The target is a PPOX class F420-dependent oxidoreductase from Actinomycetes.

Target sequence: MTATTDEELERLGAATYVSLTTFRRDGRAVATPVWASREADALWVWTEAGSGKVKRLHHDSRVLLAPCDARGRLQGAHVEGTARVSSAPEDLERVTRLHAAKYRLAFHAWRTLGRLVRGLPEYVAVEITLP

Starting nanobody, numbered sequentially along the chain: QLQLVESGGGLVQAGGSMRLSCAASGTLDPDAWGWHRQAPGKQRELVAKIYNGKTEYDDSVKGRFTISRDNTKNTVYLQMNSLKVEDTAVYYCAAILDIASGPVYWGQGTQVTVSS

Co-folded model of the target and the binder:
């Protein structure tokens, strides 16, 4: 039986990490494990504005999504989605509120990245909808 | 799944040069890369990092070491010039796949030994 869109969003929203596949202009797929949180009919991702994945989404809004672990090992089947990148304050508030609720202490501790990155990254929200 | 593979270490005379390489597996595109080192009896320390086109270096290596990235090969390099005995250490590649949510991933390390 093919899972419904609601069942897929529930499955993805329950996963600690989701493998987010974005596509280069030459069609090559690039997969990244990301945090993702569900609200209503969308999955929300919070990521760095200058990252490769965001640049790819500006050129090709198609994505593939699958639950995975922190290292990107897949834990389920891919589903197709469409991404909308947003820097709107209301979308940033939404995704950070959703992530704070889902990831709790890990969300706040993550903000203190002294090991590889100095300063605060500039973030965007990514709203992902399924067909 | 992420695998980091370092190469290029070995023995080099003081004043010499060496280039370390670190490749990420598959079709990955890490947001950030770094090189760390750990000398005997010391804590692991950041040597160089590259993030969103910006590079940063520890003061002890500034002007001598250069981190660079080949986006087409998903590989980062550490060019080490004017090597000193004090640069002797195990050098570790590090990467973050998604800077907003991902942990730091480490390679297995490669030994660099600088002889006088």
């Amino acid at each position: 039986m093919t899972a419904t869109t609601d069942e897929e969003l529930e499955r993805l929203g329950a996963a600690t990490y989701v493998s987010l596949t974005t596509f280069r202009r030459d069609g090559r797929a690039v997969a990244t494990p990301v945090w993702a949180s569900r609200e209503a009919d969308a999955l929300w991702v919070w990521t760095e504005a200058g990252s490769g994945k965001v640049k790819r989404l500006h050129h090709d809004s198609r994505v593939l999504l699958a639950p995975c672990d922190a290292r990107g090992r897949l834990q389920g089947a891919h589903v197709e989605g469409t991404a909308r990148v947003s820097s709107a304050p209301e979308d940033l508030e939404r995704v950070t509120r959703l992530h704070a609720a889902k990831y709790r202490l890990a969300f706040h501790a993550w903000r203190t990245l002294g090991r590889l990155v100095r300063g605060l990254p500039e973030y965007v929200a990514v709203e992902i909808t399924l067909p | 799944q992420l695998q980091l593979v370092e190469s290029g270490g070995g023995l080099v005379q003081a004043g010499g040069s060496m280039r370390l390489s670190c490749a990420a597996s598959g079709t990955l595109d890490p947001d950030a890369w770094g090189w760390h080192r750990q000398a005997p009896g010391k804590q692991r320390e950041l040597v160089a990092k590259i993030y969103n086109g910006k590079t940063e270096y520890d003061d002890s290596v500034k002007g001598r070491f250069t981190i660079s990235r080949d986006n087409t090969k998903n590989t980062v390099y550490l060019q080490m010039n004017s090597l000193k005995v004090e640069d002797t250490a195990v050098y570790y590649c590090a990467a973050i796949l998604d800077i907003a949510s991902g942990p730091v991933y480490w390679g297995q390390g490669t030994q660099v030994t600088v002889s006088s």

Every structure and outcome here is a computed prediction, not a laboratory measurement.

## Candidate 1: S101T

We begin in CDR3, where the binder's S101 rests against the target's W35 and hydrogen-bonds to that residue's backbone, while its own backbone bonds to target Y17. S101T is predicted to impair binding, so the starting design remains our baseline. Threonine still touches W35 and gains a backbone hydrogen bond to target W110, but both original bonds disappear. Even one extra methyl group may crowd this spot.

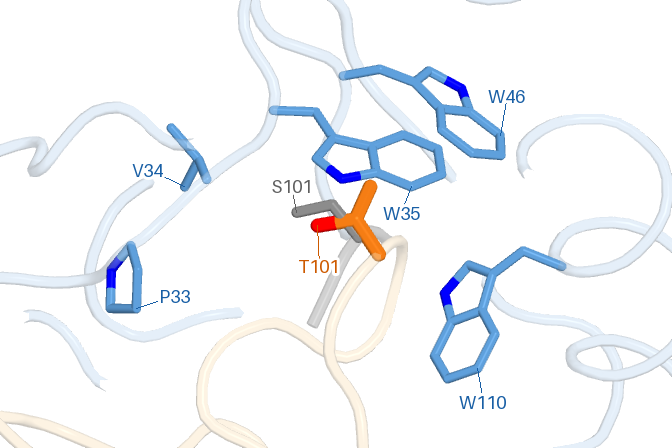
S101T near target V34, W35 and W110, with the old side chain in gray, the new one in orange and target residues in blue. Dashes in these pictures mark polar contacts in a single prediction; only those that persist from model to model count as bonds in the text.

## Candidate 2: A100Q

Next door, the binder's A100 nestles against target W46, T47 and Y123, with its backbone hydrogen-bonded to W110. A100Q is predicted to be severely damaging. No reliable binding arrangement emerges, plausibly because a long, polar glutamine cannot fit where a methyl group sits.

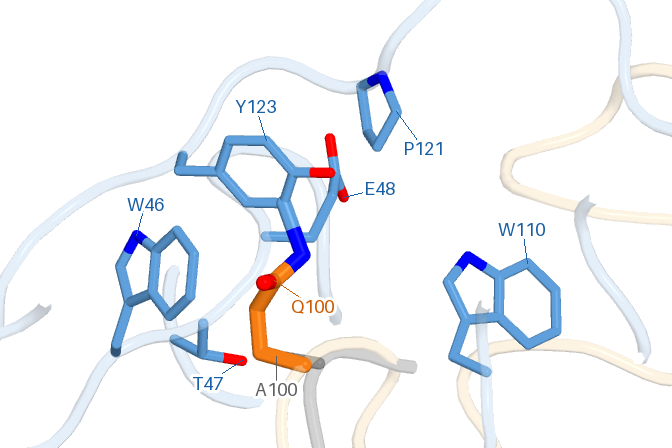
A100Q beside target W46, T47, W110 and Y123.

## Candidate 3: G102M

G102M puts a flexible, hydrophobic side chain on a CDR3 glycine that only grazes the target's W110. The mutation is predicted to be tolerated, with little change, and we keep the baseline. Methionine reaches target Y17, P33, V34 and A70, so touching more surface does not automatically make a better design.

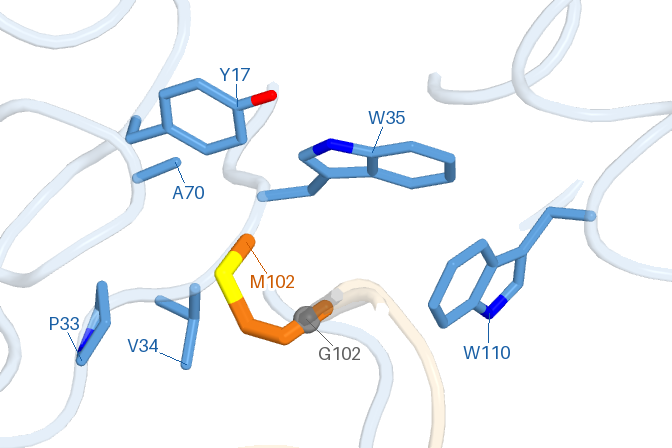
G102M with target Y17, P33, V34, A70 and W110.

## Candidate 4: S101F

Back at the binder's S101, which hydrogen-bonds with target Y17 and W35, S101F swaps the hydroxyl for an aromatic ring. We see a large predicted impairment of binding. The complex can no longer be modelled with confidence. As with threonine, added bulk is a likely problem, and phenylalanine also gives up side-chain hydrogen bonding.

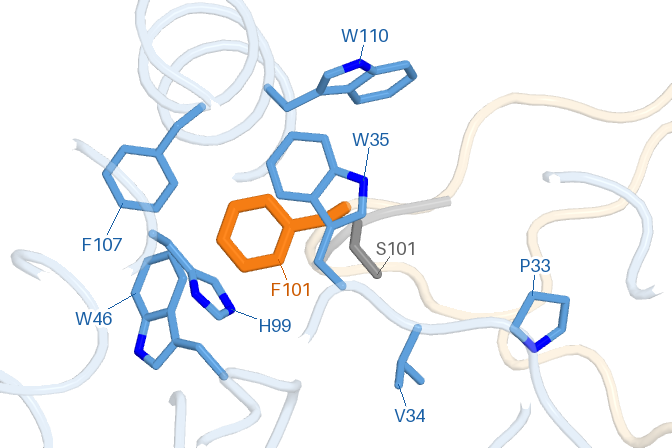
S101F among target W35, W46, F107 and W110.

## Candidate 5: P103L

The binder's P103, also in CDR3, lightly brushes target Y17, A70 and W110. Changing it to leucine is predicted to be roughly neutral, and the baseline stands. Leucine settles against target Y17, P33 and A70, but binder S101 and Y105 lose hydrogen bonds to the target's backbone, and binder D98 loses its packing with target K53. These gains and losses may cancel.

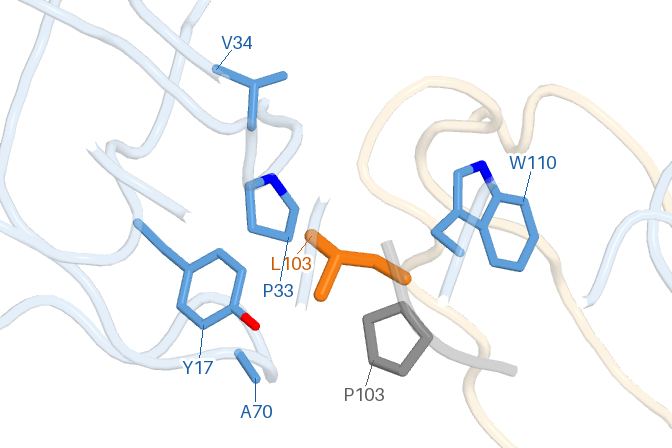
P103L near target Y17, P33, A70 and W110.

## Candidate 6: D31Q

Now we turn to CDR1, where the binder's D31 forms a salt bridge with the target's K53. D31Q substitutes a longer, neutral amide. The prediction is that this greatly impairs binding. The nanobody has no dependable placement, which suggests that the charge pair helps anchor it.

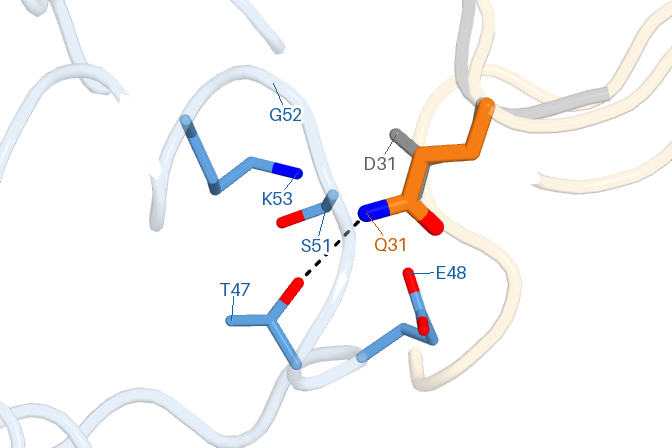
D31Q beside target E48, S51, G52 and K53.

## Candidate 7: D29Q

Another CDR1 aspartate, D29, pairs with the target's R56, and D29Q makes the same substitution here. This too is predicted to be highly damaging. There is no trustworthy structure to inspect, but the likely cost is the salt bridge, since glutamine offers arginine no opposite charge.

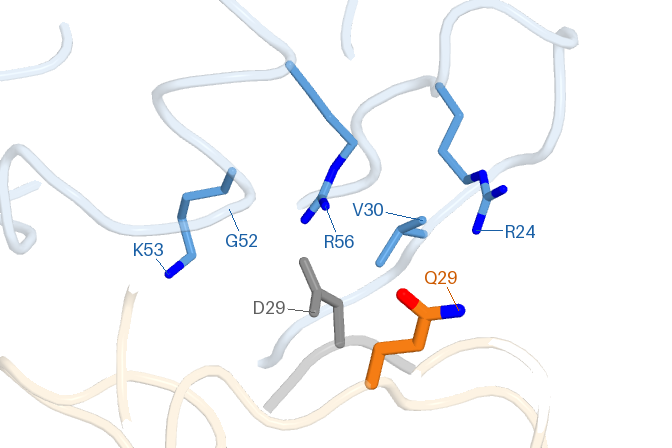
D29Q with target R24, V30, K53 and R56.

## Candidate 8: D31P

D31P replaces the binder's partner for target K53 with proline, whose ring constrains the backbone. Binding is predicted to be sharply impaired, and no convincing complex forms. Proline might distort CDR1, although the glutamine result suggests that losing the charge could be enough.

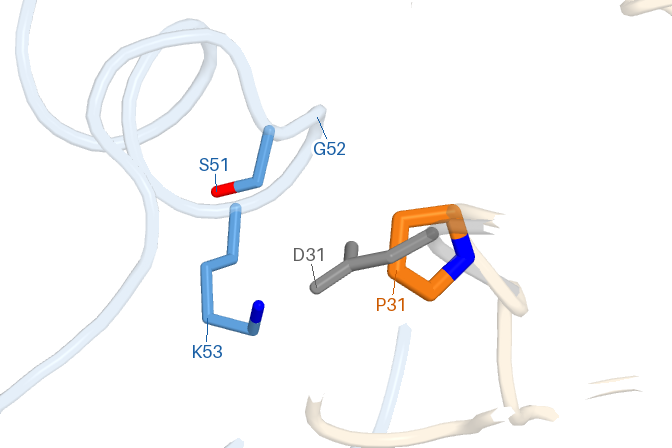
D31P laid onto the baseline's pose, near target S51, G52 and K53.

## Candidate 9: D31N

With D31N, the binder residue facing target K53 keeps nearly the same size and shape but becomes neutral. The mutation is predicted to be severely damaging, again leaving the binding mode uncertain. This is the cleanest comparison of the three at this position, and it points to the negative charge as the feature that matters.

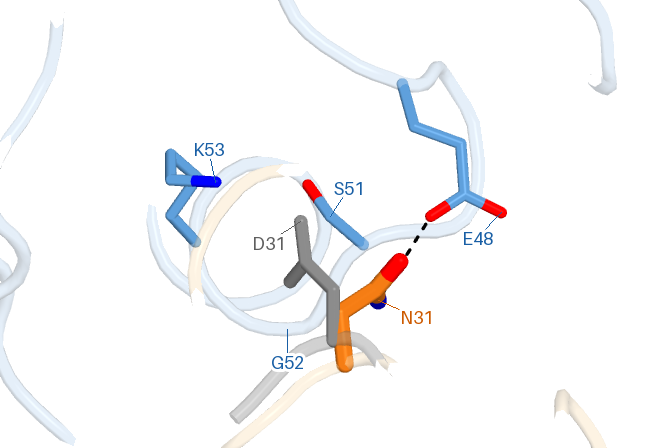
D31N near target E48, S51, G52 and K53.

## Candidate 10: I99V

In CDR3, I99 lies against target E48 and V117, and its backbone hydrogen-bonds to W110. I99V trims one carbon. This is predicted to be tolerated without clear benefit, so isoleucine stays. Valine keeps both packing partners, which may explain the tie. The bond to W110 goes, while binder N52 gains one to target E48.

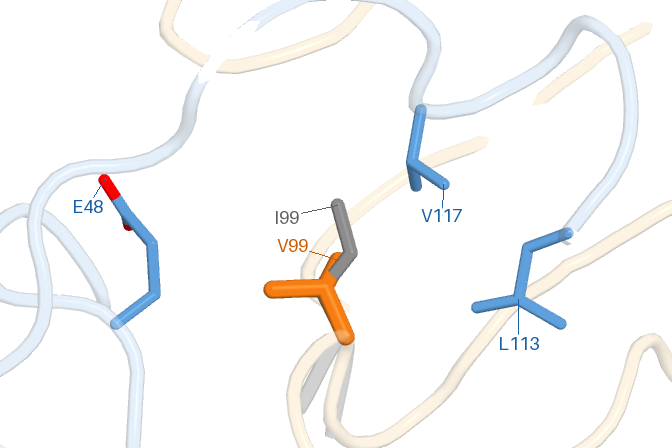
I99V with target E48, L113 and V117.

## Candidate 11: A100G

A100G removes the binder methyl group that sits against target W46, T47 and Y123. The mutation is predicted to improve binding, and it enters the baseline. Glycine itself makes only faint contact and loses the backbone bond to target W110, but its neighbors do more: I99 now meets target P121 and Y123, and S101 meets target V34. A smaller, more flexible residue probably lets the loop settle more snugly.

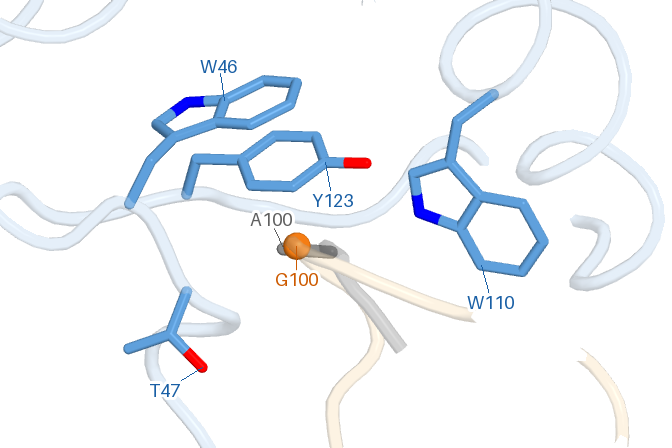
A100G beside target W46, T47, W110 and Y123.

## Candidate 12: L28Y

In CDR1, L28 only skims the target's V30 and A31. L28Y supplies an aromatic ring tipped with a hydroxyl. It is predicted to be advantageous, and we carry it forward with A100G. Tyrosine lies against target A31 and P33 and hydrogen-bonds to the backbone of R71, a residue that binder Q1 now touches too. Its reach seems to turn a loose contact into a well-seated one.

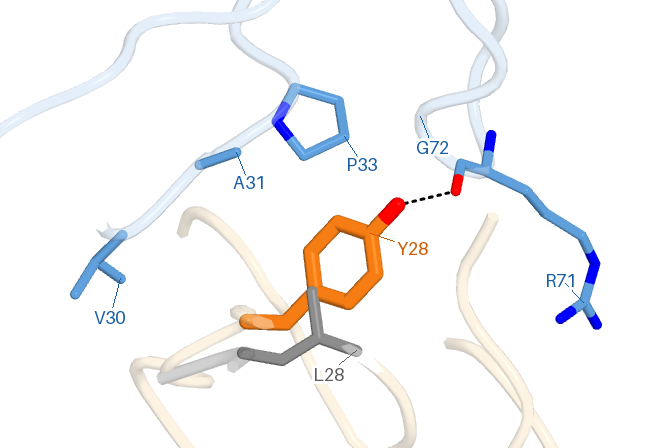
L28Y among target V30, A31, P33 and R71.

## Candidate 13: D29N

In this baseline, the binder's D29 both presses against target R56 and forms a salt bridge with it. D29N preserves the shape and removes the charge. A large impairment of binding is predicted, with no reliable placement of the nanobody. Just as at position 31, an amide apparently cannot stand in for the carboxylate.

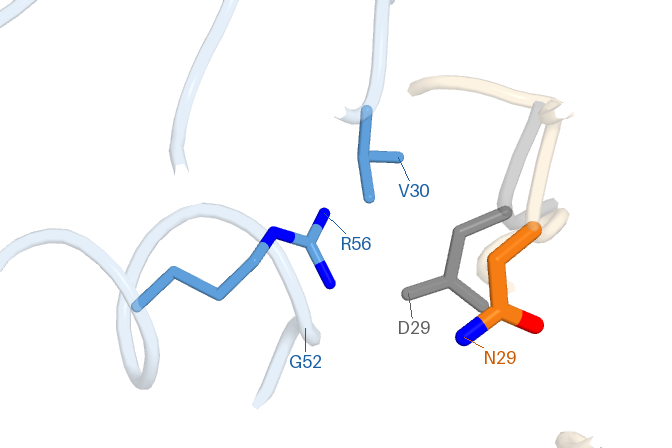
D29N laid onto the baseline's pose, beside target V30, G52 and R56.

## Candidate 14: G34Y

The binder's G34, in CDR1, scarcely reaches target L116, and G34Y gives it a large side chain. Predicted binding is about the same, so this tolerated mutation is left out of the baseline. Tyrosine contacts target V117, while binder K49 loses its contact with target L116 and its hydrogen bond to the R115 backbone. One interaction may simply be traded for others.

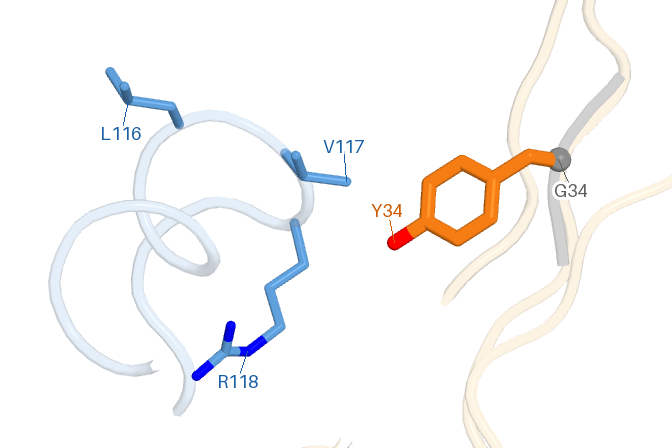
G34Y near target L116, V117 and R118.

## Candidate 15: S101Y

The binder's S101 now rests on target V34 and W35. Replacing it with tyrosine is predicted to be strongly damaging. Locally the ring looks comfortable: it keeps both partners, adds target W46 and W110, and hydrogen-bonds to the W35 backbone. Elsewhere, however, binder I96 and V104 lose their hold on W110, and binder K49 loses its bond to the target's R115 backbone. Bulk here probably displaces the surrounding interface.

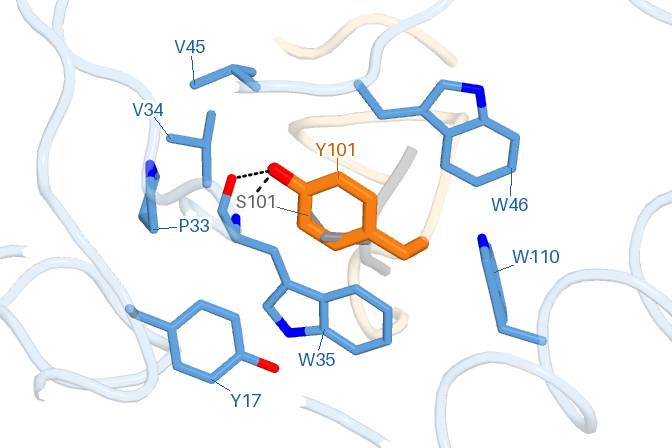
S101Y among target V34, W35, W46 and W110.

## Candidate 16: D29Q

We revisit D29Q, changing the binder's salt-bridge partner for target R56 with Y28 and G100 now in place. Once more the mutation is predicted to impair binding severely, and no credible complex results. The gains elsewhere do not appear to make this charge dispensable.

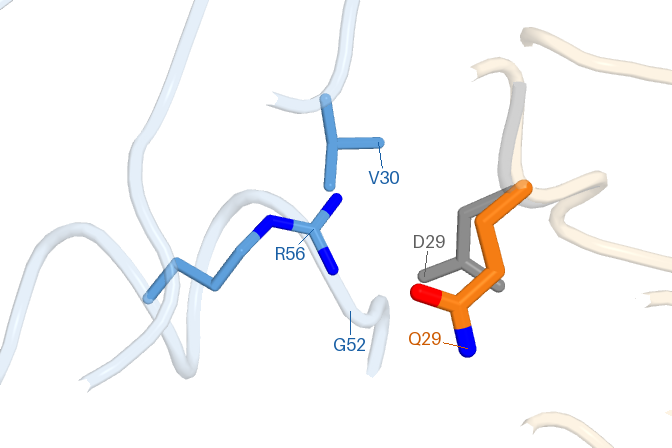
D29Q laid onto the baseline's pose, with target V30, G52 and R56.

## Candidate 17: G100V

The binder's G100 makes only glancing contact with target W35, W46, T47, W110 and Y123. G100V introduces a branched hydrophobic side chain. It is predicted to be damaging, so glycine remains. Valine restores the contacts that alanine makes, yet binder I96 and V104 come away from target W110, and binder K49 loses its bond to target R115. Filling this space seems to cost the loop its broader fit.

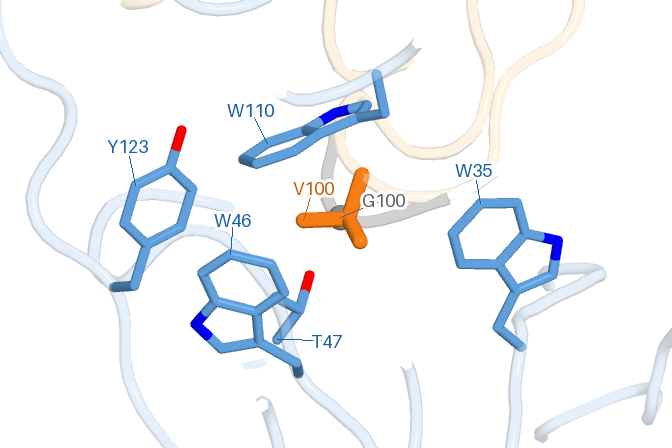
G100V beside target W46, T47, W110 and Y123.

## Candidate 18: Y51R

In CDR2, the baseline's Y51 leans on the target's V117. Y51R exchanges the ring for a long, positively charged side chain. Binding is predicted to improve, and this becomes the baseline. Arginine lies against target E48, forms a salt bridge with it and hydrogen-bonds to the R118 backbone. Meanwhile, binder K49 leaves target R115 and L116 for a hydrogen bond to the V117 backbone. The new charge pair probably drives the gain, even though binder D31 now sits near the like-charged E48.

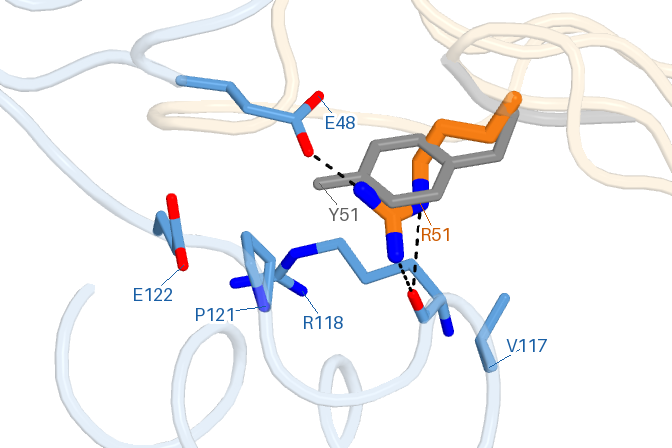
Y51R with target E48, V117 and R118.

## The resulting design

The best design overall combines L28Y, Y51R and A100G, and its predicted binding is far better than that of the starting nanobody.

Final sequence: QLQLVESGGGLVQAGGSMRLSCAASGTYDPDAWGWHRQAPGKQRELVAKIRNGKTEYDDSVKGRFTISRDNTKNTVYLQMNSLKVEDTAVYYCAAILDIGSGPVYWGQGTQVTVSS

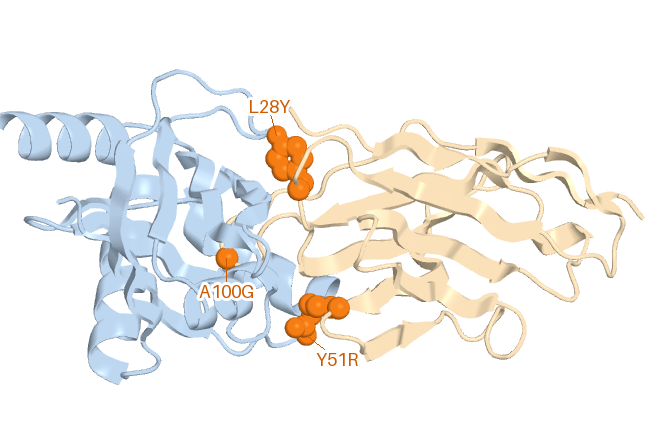
The whole final complex, with the target in pale blue, the binder in pale orange and the side chains that differ from the start as orange spheres.

## What this target wants

First, the predictions favor complementary charges. Keep aspartates at binder positions 29 and 31, facing target R56 and K53, since every neutral replacement tried is predicted to be severely damaging. At binder position 51, they favor arginine opposite target E48.

Second, they favor small residues where CDR3 meets the target's aromatic cluster of W35, W46, W110 and Y123: glycine at 100 and serine at 101. These appear to let binder I96 and V104 rest on W110, and I99 reach P121 and Y123. Binder D98, paired with target K53, and Y105, against target A70 and R71, also belong to the modelled interface, though neither is varied here.

Third, they favor added bulk selectively. Tyrosine at binder position 28 combines packing with a hydrogen bond to the target's backbone, whereas the larger residues tried at 34, 102 and 103 add contacts without a predicted gain. Above all, the predictions argue against neutralizing the CDR1 aspartates or enlarging positions 100 and 101, however attractive the new local contacts look.